Shaping a minibinder against a Leptospira VapC toxin

A cysteine lies among the largely nonpolar side chains of a set of strands on the target, a VapC family toxin of a type II toxin-antitoxin system in Leptospira interrogans. All complexes here are computer models, and all binding outcomes are predictions drawn from them.

Target sequence: MIKSIALDTSAYSSFARGNSQIAGLVQQASYICIPFVVLGELRAGFLGGNQMQSNERNLMKFLNDQRVIILHSDDQTSHHYARIYIYLRKRGITIPQNDLWIAALIAQYNIKLCTTDKHFENIEFLNIEKIDND

Starting binder: MSISEQIIALLERYKNDDSMTDEAKKVIRELAEAIKKGDLSKEEYYEYLERLEASSSNSKARKARHIIFVIKILLERQ

Modelled complex:
């Protein structure tokens, strides 16, 4: 069985700061998946800060690891997006649009998502690994 | 869509992608044609995937790694 994890923006940032829980999960995984929208969020954060060149260099090093997969959306992803959107709407819940695209990808591929974000707890059928942030 | 149809659609998306090496694109085209001619065993798929994995490195390998991952996941659903 292929053992894969996905990191959202919060989990990658926590990993980059040396979080041991995420480091252990990354070490054990066969594939580490980064949804494409997460790259945009990370880079926006880099540009807003004082260390953008160092942060970009570290991201590029991480993406060059042969176990690291950038996940792109496709036509099937849009069906998952729509189903999750209606699920949340019926419950009166709103989450950021990028989080909804992330949820669609992890549902589509049945991947465990590592996150510190509570928003994903609202989508009970997702496979979530909640990361403790210090 | 069937798993074979999903894999063909994925391969067709990338068969002419200039971010990939010529060898990777050749493997992609060959795999797409093989699937169109008849069902492949999981073992036959993995032979193509090993060639695809070996076809590129560094930043040019990123699309190939995505393709390999998706095909492996789809094959596990069979």
């Amino acid at each position: 069985m292929i053992k894969s994890i996905a990191l959202d923006t919060s989990a990658y940032s926590s990993f980059a700061r040396g979080n041991s829980q995420i480091a252990g999960l990354v070490q054990q995984a066969s594939y580490i998946c980064i949804p494409f929208v997460v790259l945009g969020e990370l880079r926006a954060g880099f540009l807003g800060g004082n260390q953008m060149q160092s942060n970009e260099r570290n991201l590029m090093k991480f993406l060059n690891d042969q176990r690291v997969i950038i996940l792109h959306s496709d036509d099937q992803t849009s069906h998952h997006y729509a189903r999750i959107y209606i699920y949340l709407r019926k419950r009166g819940i709103t989450i950021p649009q990028n989080d909804l695209w992330i949820a669609a990808l992890i549902a589509q591929y049945n991947i465990k998502l590592c996150t510190t974000d509570k928003h994903f707890e609202n989508i009970e059928f997702l496979n979530i690994e909640k990361i403790d942030n210090d | 869509m069937s798993i074979s149809e999903q894999i063909i659609a994925l391969l067709e998306r990338y068969k002419n992608d200039d971010s990939m090496t010529d060898e990777a694109k050749k493997v992609i085209r060959e795999l797409a044609e093989a699937i169109k001619k008849g069902d492949l065993s999981k073992e036959e798929y993995y032979e193509y995937l090993e060639r695809l994995e070996a076809s590129s490195s560094n930043s040019k390998a990123r699309k190939a790694r995505h393709i390999i991952f998706v095909i492996k996941i789809l094959l596990e659903r069979q």

The binder initially lays its fourth helix across this patch, with its Phe69 against target Cys33, while its first helix reaches target Ser73. Every replacement is made in the binder, on the best design so far.

Q: How do lysine in place of Arg65 and proline in place of Val70 affect complex formation?

A: It is predicted to be disfavoured. On the fourth helix, Arg65 hydrogen-bonds to the backbone of target Leu63 and Val68, and Val70 rests against target Tyr109. The variant has no reliable placement. Proline may distort the helix, but this trial does not isolate it.

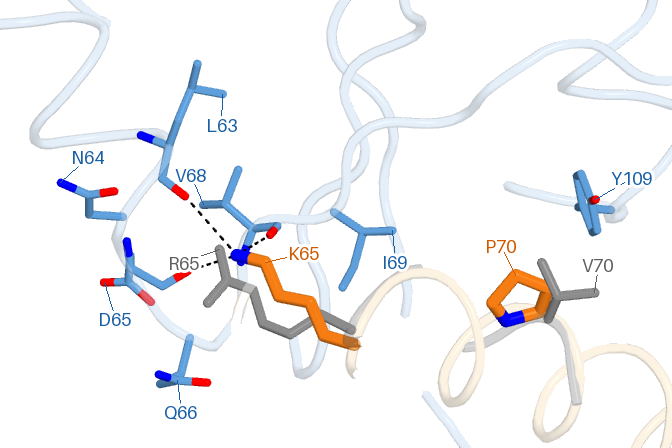
Lysine and proline at binder positions 65 and 70 near target Val68 and Tyr109, with old side chains gray, new ones orange and target residues blue. Each close-up shows one of several predicted models, with close polar atoms joined by dashes; some don't hold up in repeat predictions, and the text doesn't count them.

Q: Would phenylalanine in place of Arg62 bind the target better or worse?

A: Far better, by prediction, and it is carried forward. This fourth-helix position trades a hydrogen bond to target Asn64 for packing against target Met60, Leu63 and Ile70, a greasy surface that probably suits a nonpolar ring. Nearby, binder Lys63 and His66 make new contacts with target His72.

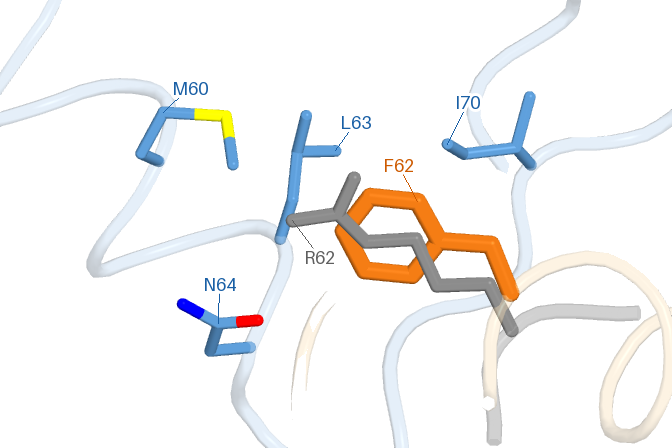
Phenylalanine in place of Arg62, with target Met60, Leu63, Asn64 and Ile70.

Q: Is affinity lost or gained with arginine in place of Lys63 and lysine in place of Arg65?

A: Predicted affinity falls. Arg63 adds a hydrogen bond to target His72, but binder His66 loses its bond to that residue's backbone, perhaps a poor exchange. Lys65 still bonds to target backbone, though it gives up arginine's packing against target Gln66.

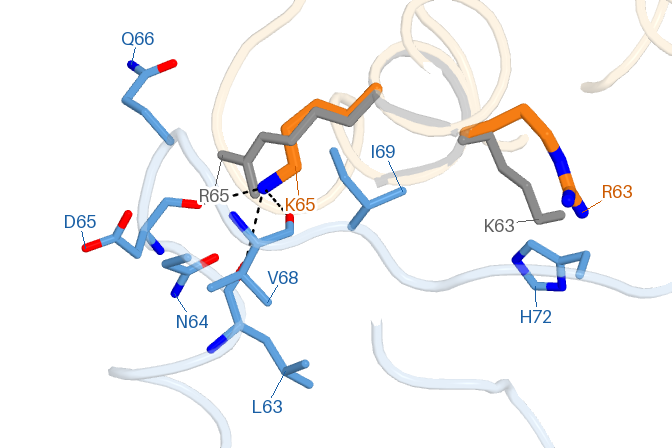
Arginine and lysine at binder positions 63 and 65, with target Gln66 and His72.

Q: What do asparagine in place of Arg13 and alanine in place of Phe69 do to binding?

A: They greatly weaken modelled binding, leaving the binder's position uncertain. Arg13, on the first helix, meets target Ser73 and Asp74. Phe69 covers target Ser4, Tyr31, Cys33, Ile69, Leu71 and Ile111, a patch alanine is probably too small to span. Either replacement could contribute.

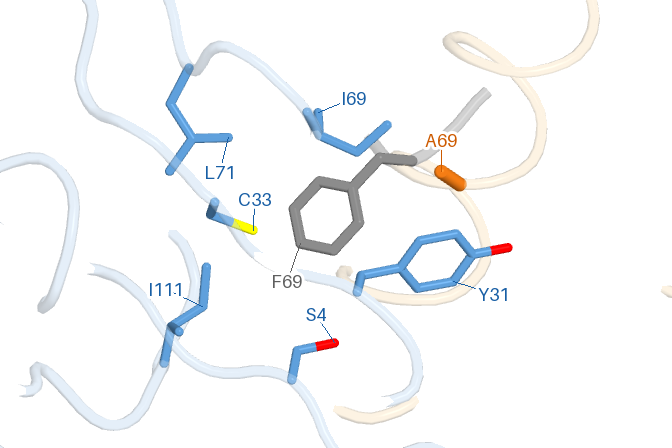
Alanine in place of Phe69, with target Tyr31, Cys33 and Leu71.

Q: Does tyrosine in place of Phe62 give tighter binding than the best design so far?

A: No, predicted binding is much weaker. The ring keeps target Leu63 and Ile70 but exchanges target Met60 for a hydrogen bond to target Asn64. Tyrosine adds only a hydroxyl, so this result, like arginine's, suggests that a polar tip fits poorly here.

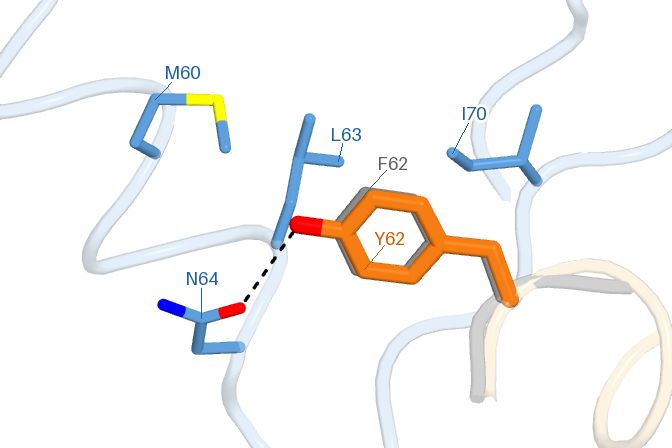
Tyrosine in place of Phe62, with target Met60, Leu63, Asn64 and Ile70.

Q: What happens to complex formation with valine in place of Phe69 and arginine in place of Glu76?

A: It is predicted to be strongly disfavoured, and no dependable arrangement emerges. Valine is nonpolar but may lack the ring's reach around target Cys33. Arginine reverses the charge of Glu76, which lies against target Ile2 and bonds to its backbone from late in the fourth helix.

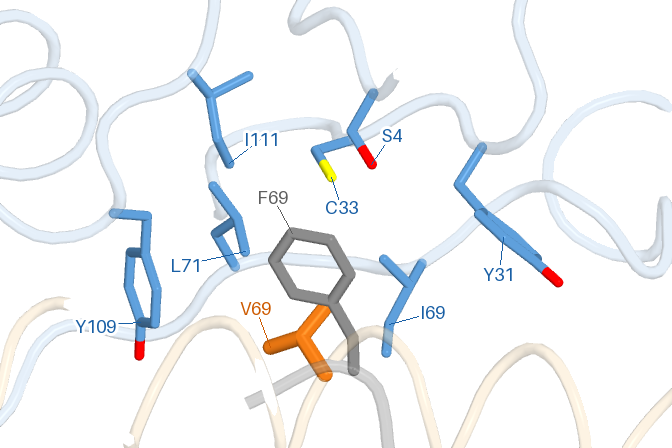
Valine in place of Phe69, with target Tyr31, Cys33 and Ile111.

Q: Is binding better or worse with tyrosine in place of Val70 and arginine in place of Glu76?

A: Far worse in the model, which cannot settle how the partners meet. Tyrosine might crowd target Tyr109, where valine fits, and arginine might disturb the contact with target Ile2.

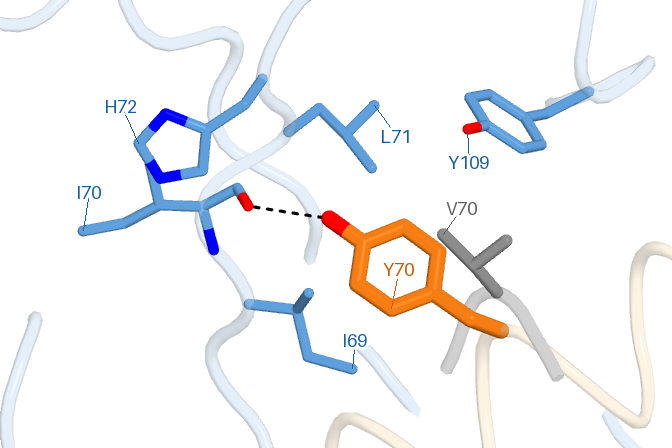
Tyrosine in place of Val70, with target Leu71 and Tyr109.

Q: Does the binder lose or gain affinity with asparagine in place of His66?

A: It loses a great deal of predicted affinity. Histidine, midway along the fourth helix, lies against target Leu71 and His72 and bonds to the latter's backbone. Asparagine bonds to the backbone of target Ile70 instead, and binder Lys63 parts from target His72. The ring's packing probably matters beyond any hydrogen bond.

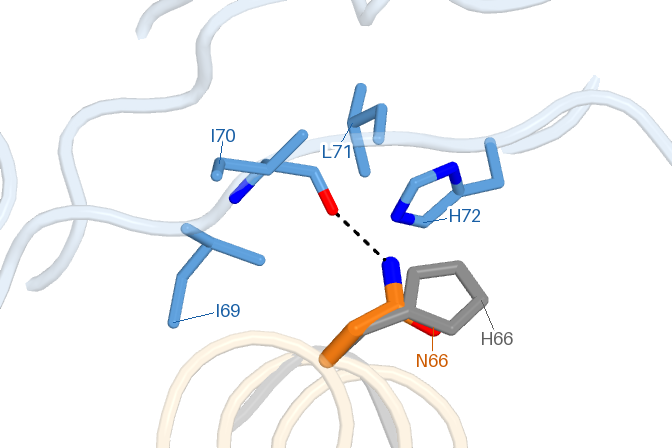
Asparagine in place of His66, with target Ile70, Leu71 and His72.

Q: What is the effect of methionine in place of Arg65 and tryptophan in place of Val70?

A: Computed binding weakens sharply, with no trustworthy geometry. Methionine's side chain cannot donate arginine's hydrogen bonds to the backbone of target Leu63 and Asp65, and tryptophan may be too bulky beside target Tyr109.

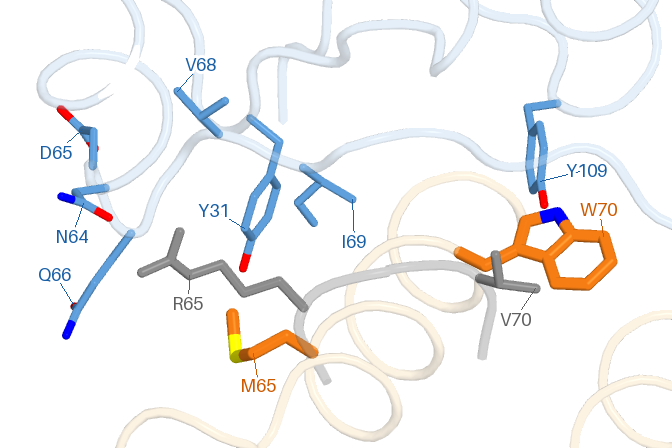
Methionine and tryptophan at binder positions 65 and 70, with target Asp65 and Tyr109.

Q: Does serine in place of Glu76 tighten binding?

A: No, predicted binding is essentially unchanged, and glutamate stays. Serine gives up the contacts with target Ile2 and finds no lasting substitute, which suggests they contribute little.

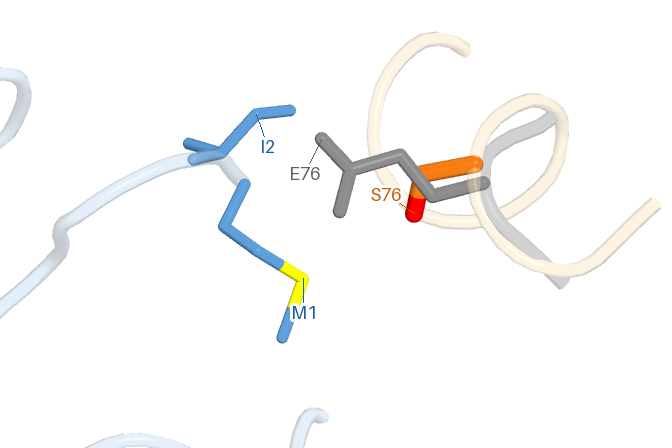
Serine in place of Glu76, with target Met1 and Ile2.

Q: How does complex formation respond to serine in place of Ala9 and phenylalanine in place of Arg13?

A: It is predicted to be favoured, and both first-helix replacements are kept. Ser9 grazes target Gln76, where alanine had no stable contact. Phe13 lies along target Asp74 and Asp75, while binder Tyr14 takes over arginine's bond to the backbone of target Ser73. Binder Arg77 gains target Tyr109, though binder Phe62 loses target Met60. The new packing may explain the gain, but neither replacement is tested alone.

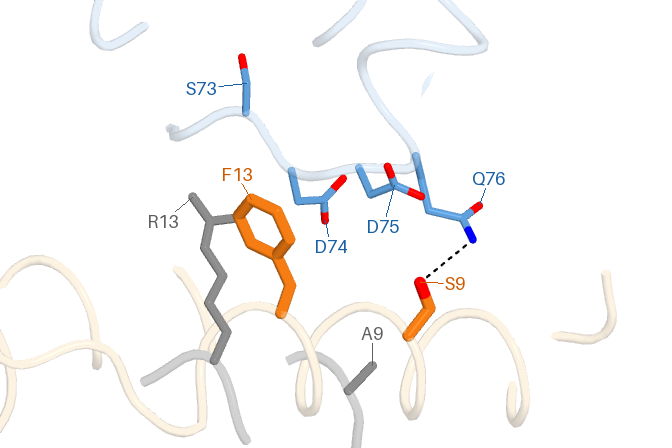
Serine and phenylalanine at binder positions 9 and 13, with target Ser73 through Gln76.

Q: Would valine in place of Lys72 and tryptophan in place of Glu76 bind better or worse?

A: Far worse, by prediction, and the docking becomes unclear. Lys72 only brushes target Ile2 and Tyr31, and Glu76 leans on the same isoleucine. These light contacts do not explain so large a loss.

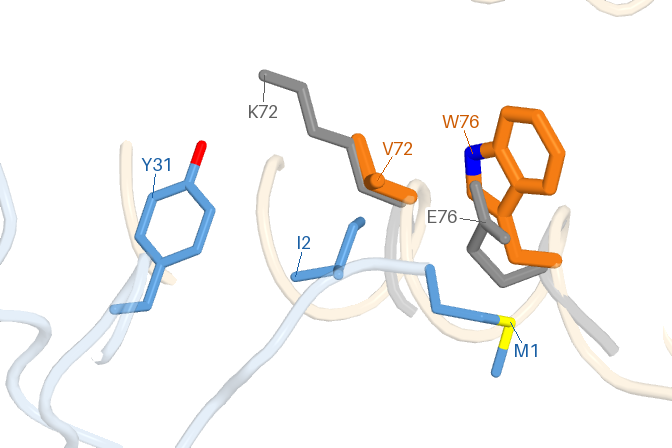
Valine and tryptophan at binder positions 72 and 76, overlaid on the earlier pose near target Ile2 and Tyr31.

Q: Does affinity rise or fall with methionine in place of Arg65 and valine in place of Lys72?

A: It is expected to fall steeply, with no convincing bound structure. Arg65 here only skims the target around Asp65, and Lys72 is similarly loose, so contacts say little. Removing both positive charges might matter.

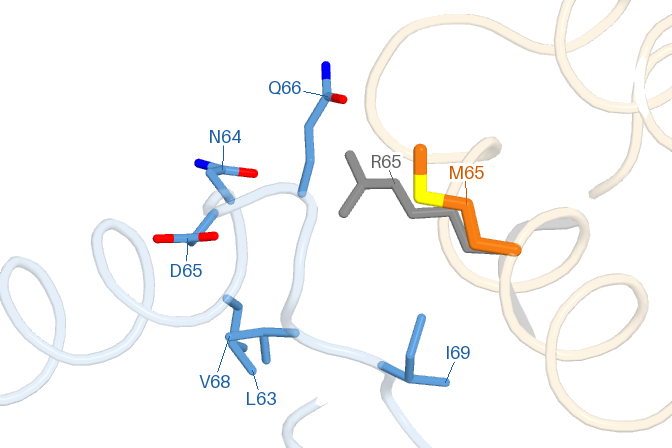
Methionine in place of Arg65, overlaid on the earlier pose near target Asp65 and Val68.

Q: What does lysine in place of Phe69 do to binding?

A: It greatly weakens predicted binding, and the binder finds no clear seat. This single replacement isolates the position: putting a charge on the nonpolar patch around target Cys33, while removing the ring, is probably costly.

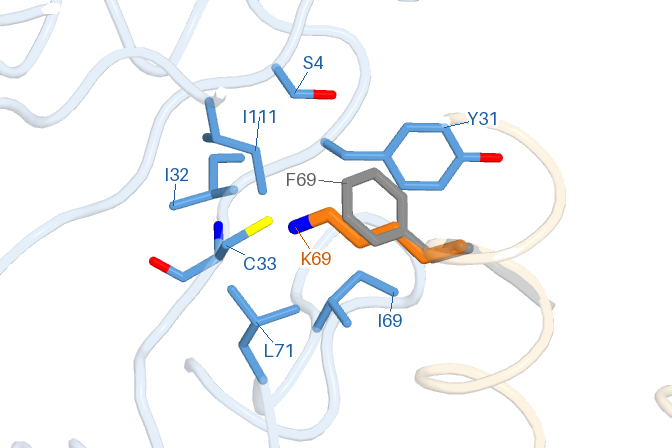
Lysine in place of Phe69, overlaid on the earlier pose near target Tyr31, Cys33 and Leu71.

Q: Is binding tighter with lysine in place of Ala61 and leucine in place of Lys63?

A: Yes, it is predicted to be tighter, and both are carried forward. Lys61 reaches from the fourth helix to hydrogen-bond with target Asn64, where alanine had no steady partner. Leucine preserves the packing against target His72 without a charge. Binder Arg65 also regains its bond to the backbone of target Asp65. Either replacement may be responsible.

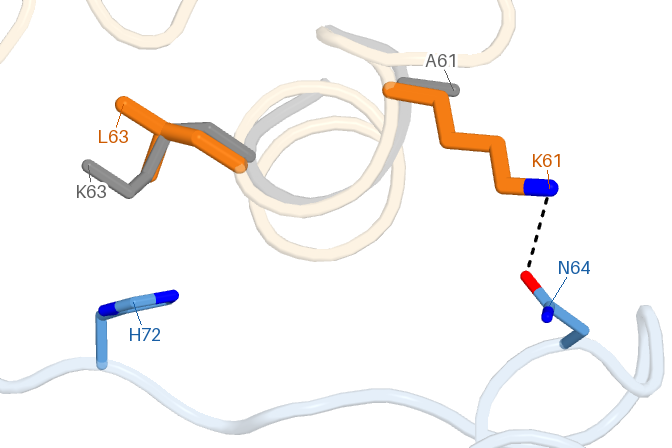
Lysine and leucine at binder positions 61 and 63, with target Asn64 and His72.

Q: How do lysine in place of Arg65 and arginine in place of Leu74 affect complex formation?

A: It is predicted to be disfavoured. Lysine shifts the backbone bonds from target Leu63, Asn64 and Asp65 to target Asp65 and Val68. Arg74 touches target Tyr109 as leucine does, but binder Arg77 loses its packing there and its bond to target Gln108, possibly because the neighbouring arginines repel.

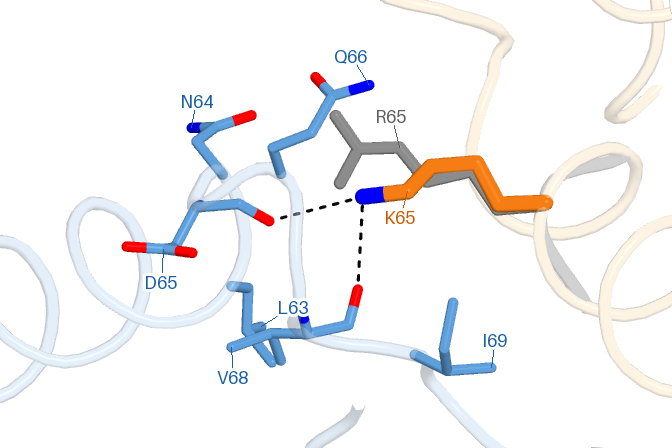
Lysine in place of Arg65, with target Leu63, Asp65 and Val68.

Q: Is binding better or worse with lysine in place of Arg65 and aspartate in place of Glu76?

A: Neither; it is predicted to be about the same, and the pair is not kept. Lysine again bonds to target backbone. The shorter aspartate only grazes target Met1 and Ile2, a further hint that glutamate's bond there is dispensable.

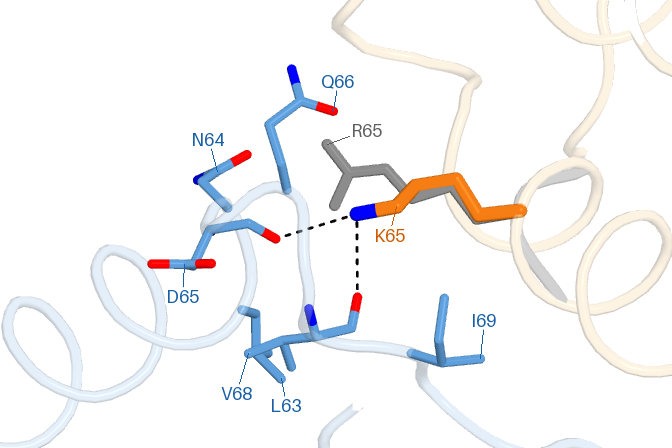
Lysine in place of Arg65, with target Asp65, Val68 and Ile69.

Q: Is affinity lost or gained with leucine in place of Gln6 and aspartate in place of Glu76?

A: Much of the predicted affinity is lost, and the complex is poorly defined. Gln6, on the first helix, lies against target Gln76 and bonds to it through the binder's backbone. Since aspartate is tolerated in the previous trial, suspicion falls on leucine, without proof.

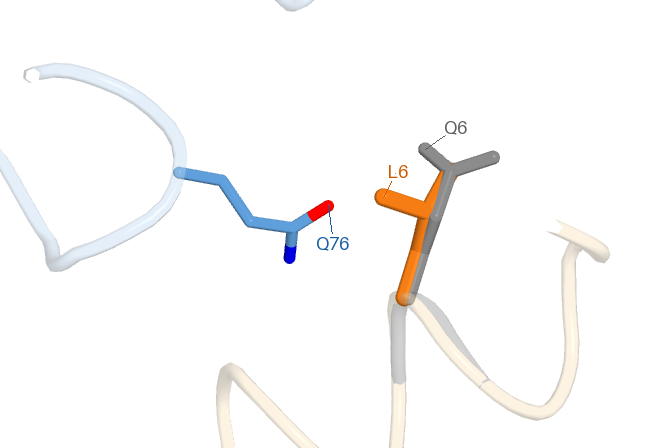
Leucine in place of Gln6, overlaid on the earlier pose beside target Gln76.

Q: Does lysine in place of Arg65, alone, bind more tightly than the best design so far?

A: No, computed binding holds steady, and arginine stays. Lysine bonds to the backbone of target Asp65 and Val68 and rests on target Ile69, apparently a fair substitute for arginine's bonds. This points to Arg74 as the cause of the loss when the two are paired.

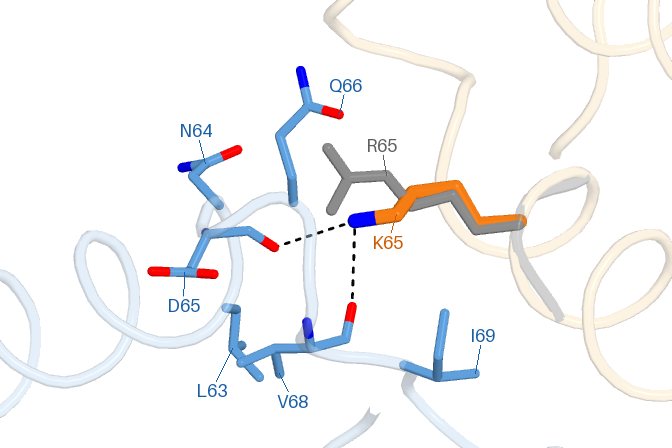
Lysine in place of Arg65, with target Asn64, Asp65, Val68 and Ile69.

The best design overall carries Ser9, Phe13, Lys61, Phe62 and Leu63. It has a confidently modelled interface and is predicted to bind far better than the start.

Final binder: MSISEQIISLLEFYKNDDSMTDEAKKVIRELAEAIKKGDLSKEEYYEYLERLEASSSNSKKFLARHIIFVIKILLERQ

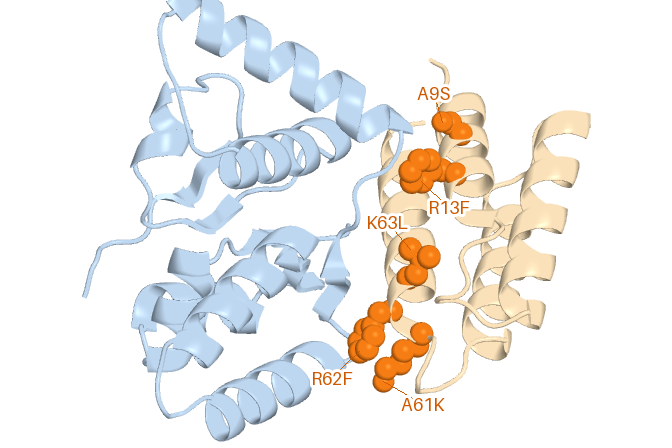
The whole final complex, with the target pale blue, the binder pale orange and side chains that differ from the start as orange spheres.

The predictions favour a fourth helix that presents rings to this target: Phe69 on the patch around target Cys33, Phe62 against target Leu63 and Ile70, and His66 against target Leu71 and His72. Binder position 65 suits a long, positive hydrogen-bond donor for the target's backbone, either arginine or lysine. Binder Lys61 with Leu63, and Ser9 with Phe13, are favoured as pairs, while position 76 tolerates a small polar side chain.

The predictions argue against a polar tip at binder position 62, asparagine at 66, lysine at 69 and probably arginine at 74. With less certainty, since the evidence comes from paired replacements, they also favour keeping binder Gln6, Val70 and Lys72, and avoiding methionine at 65, small side chains at 69 and bulky ones at 76.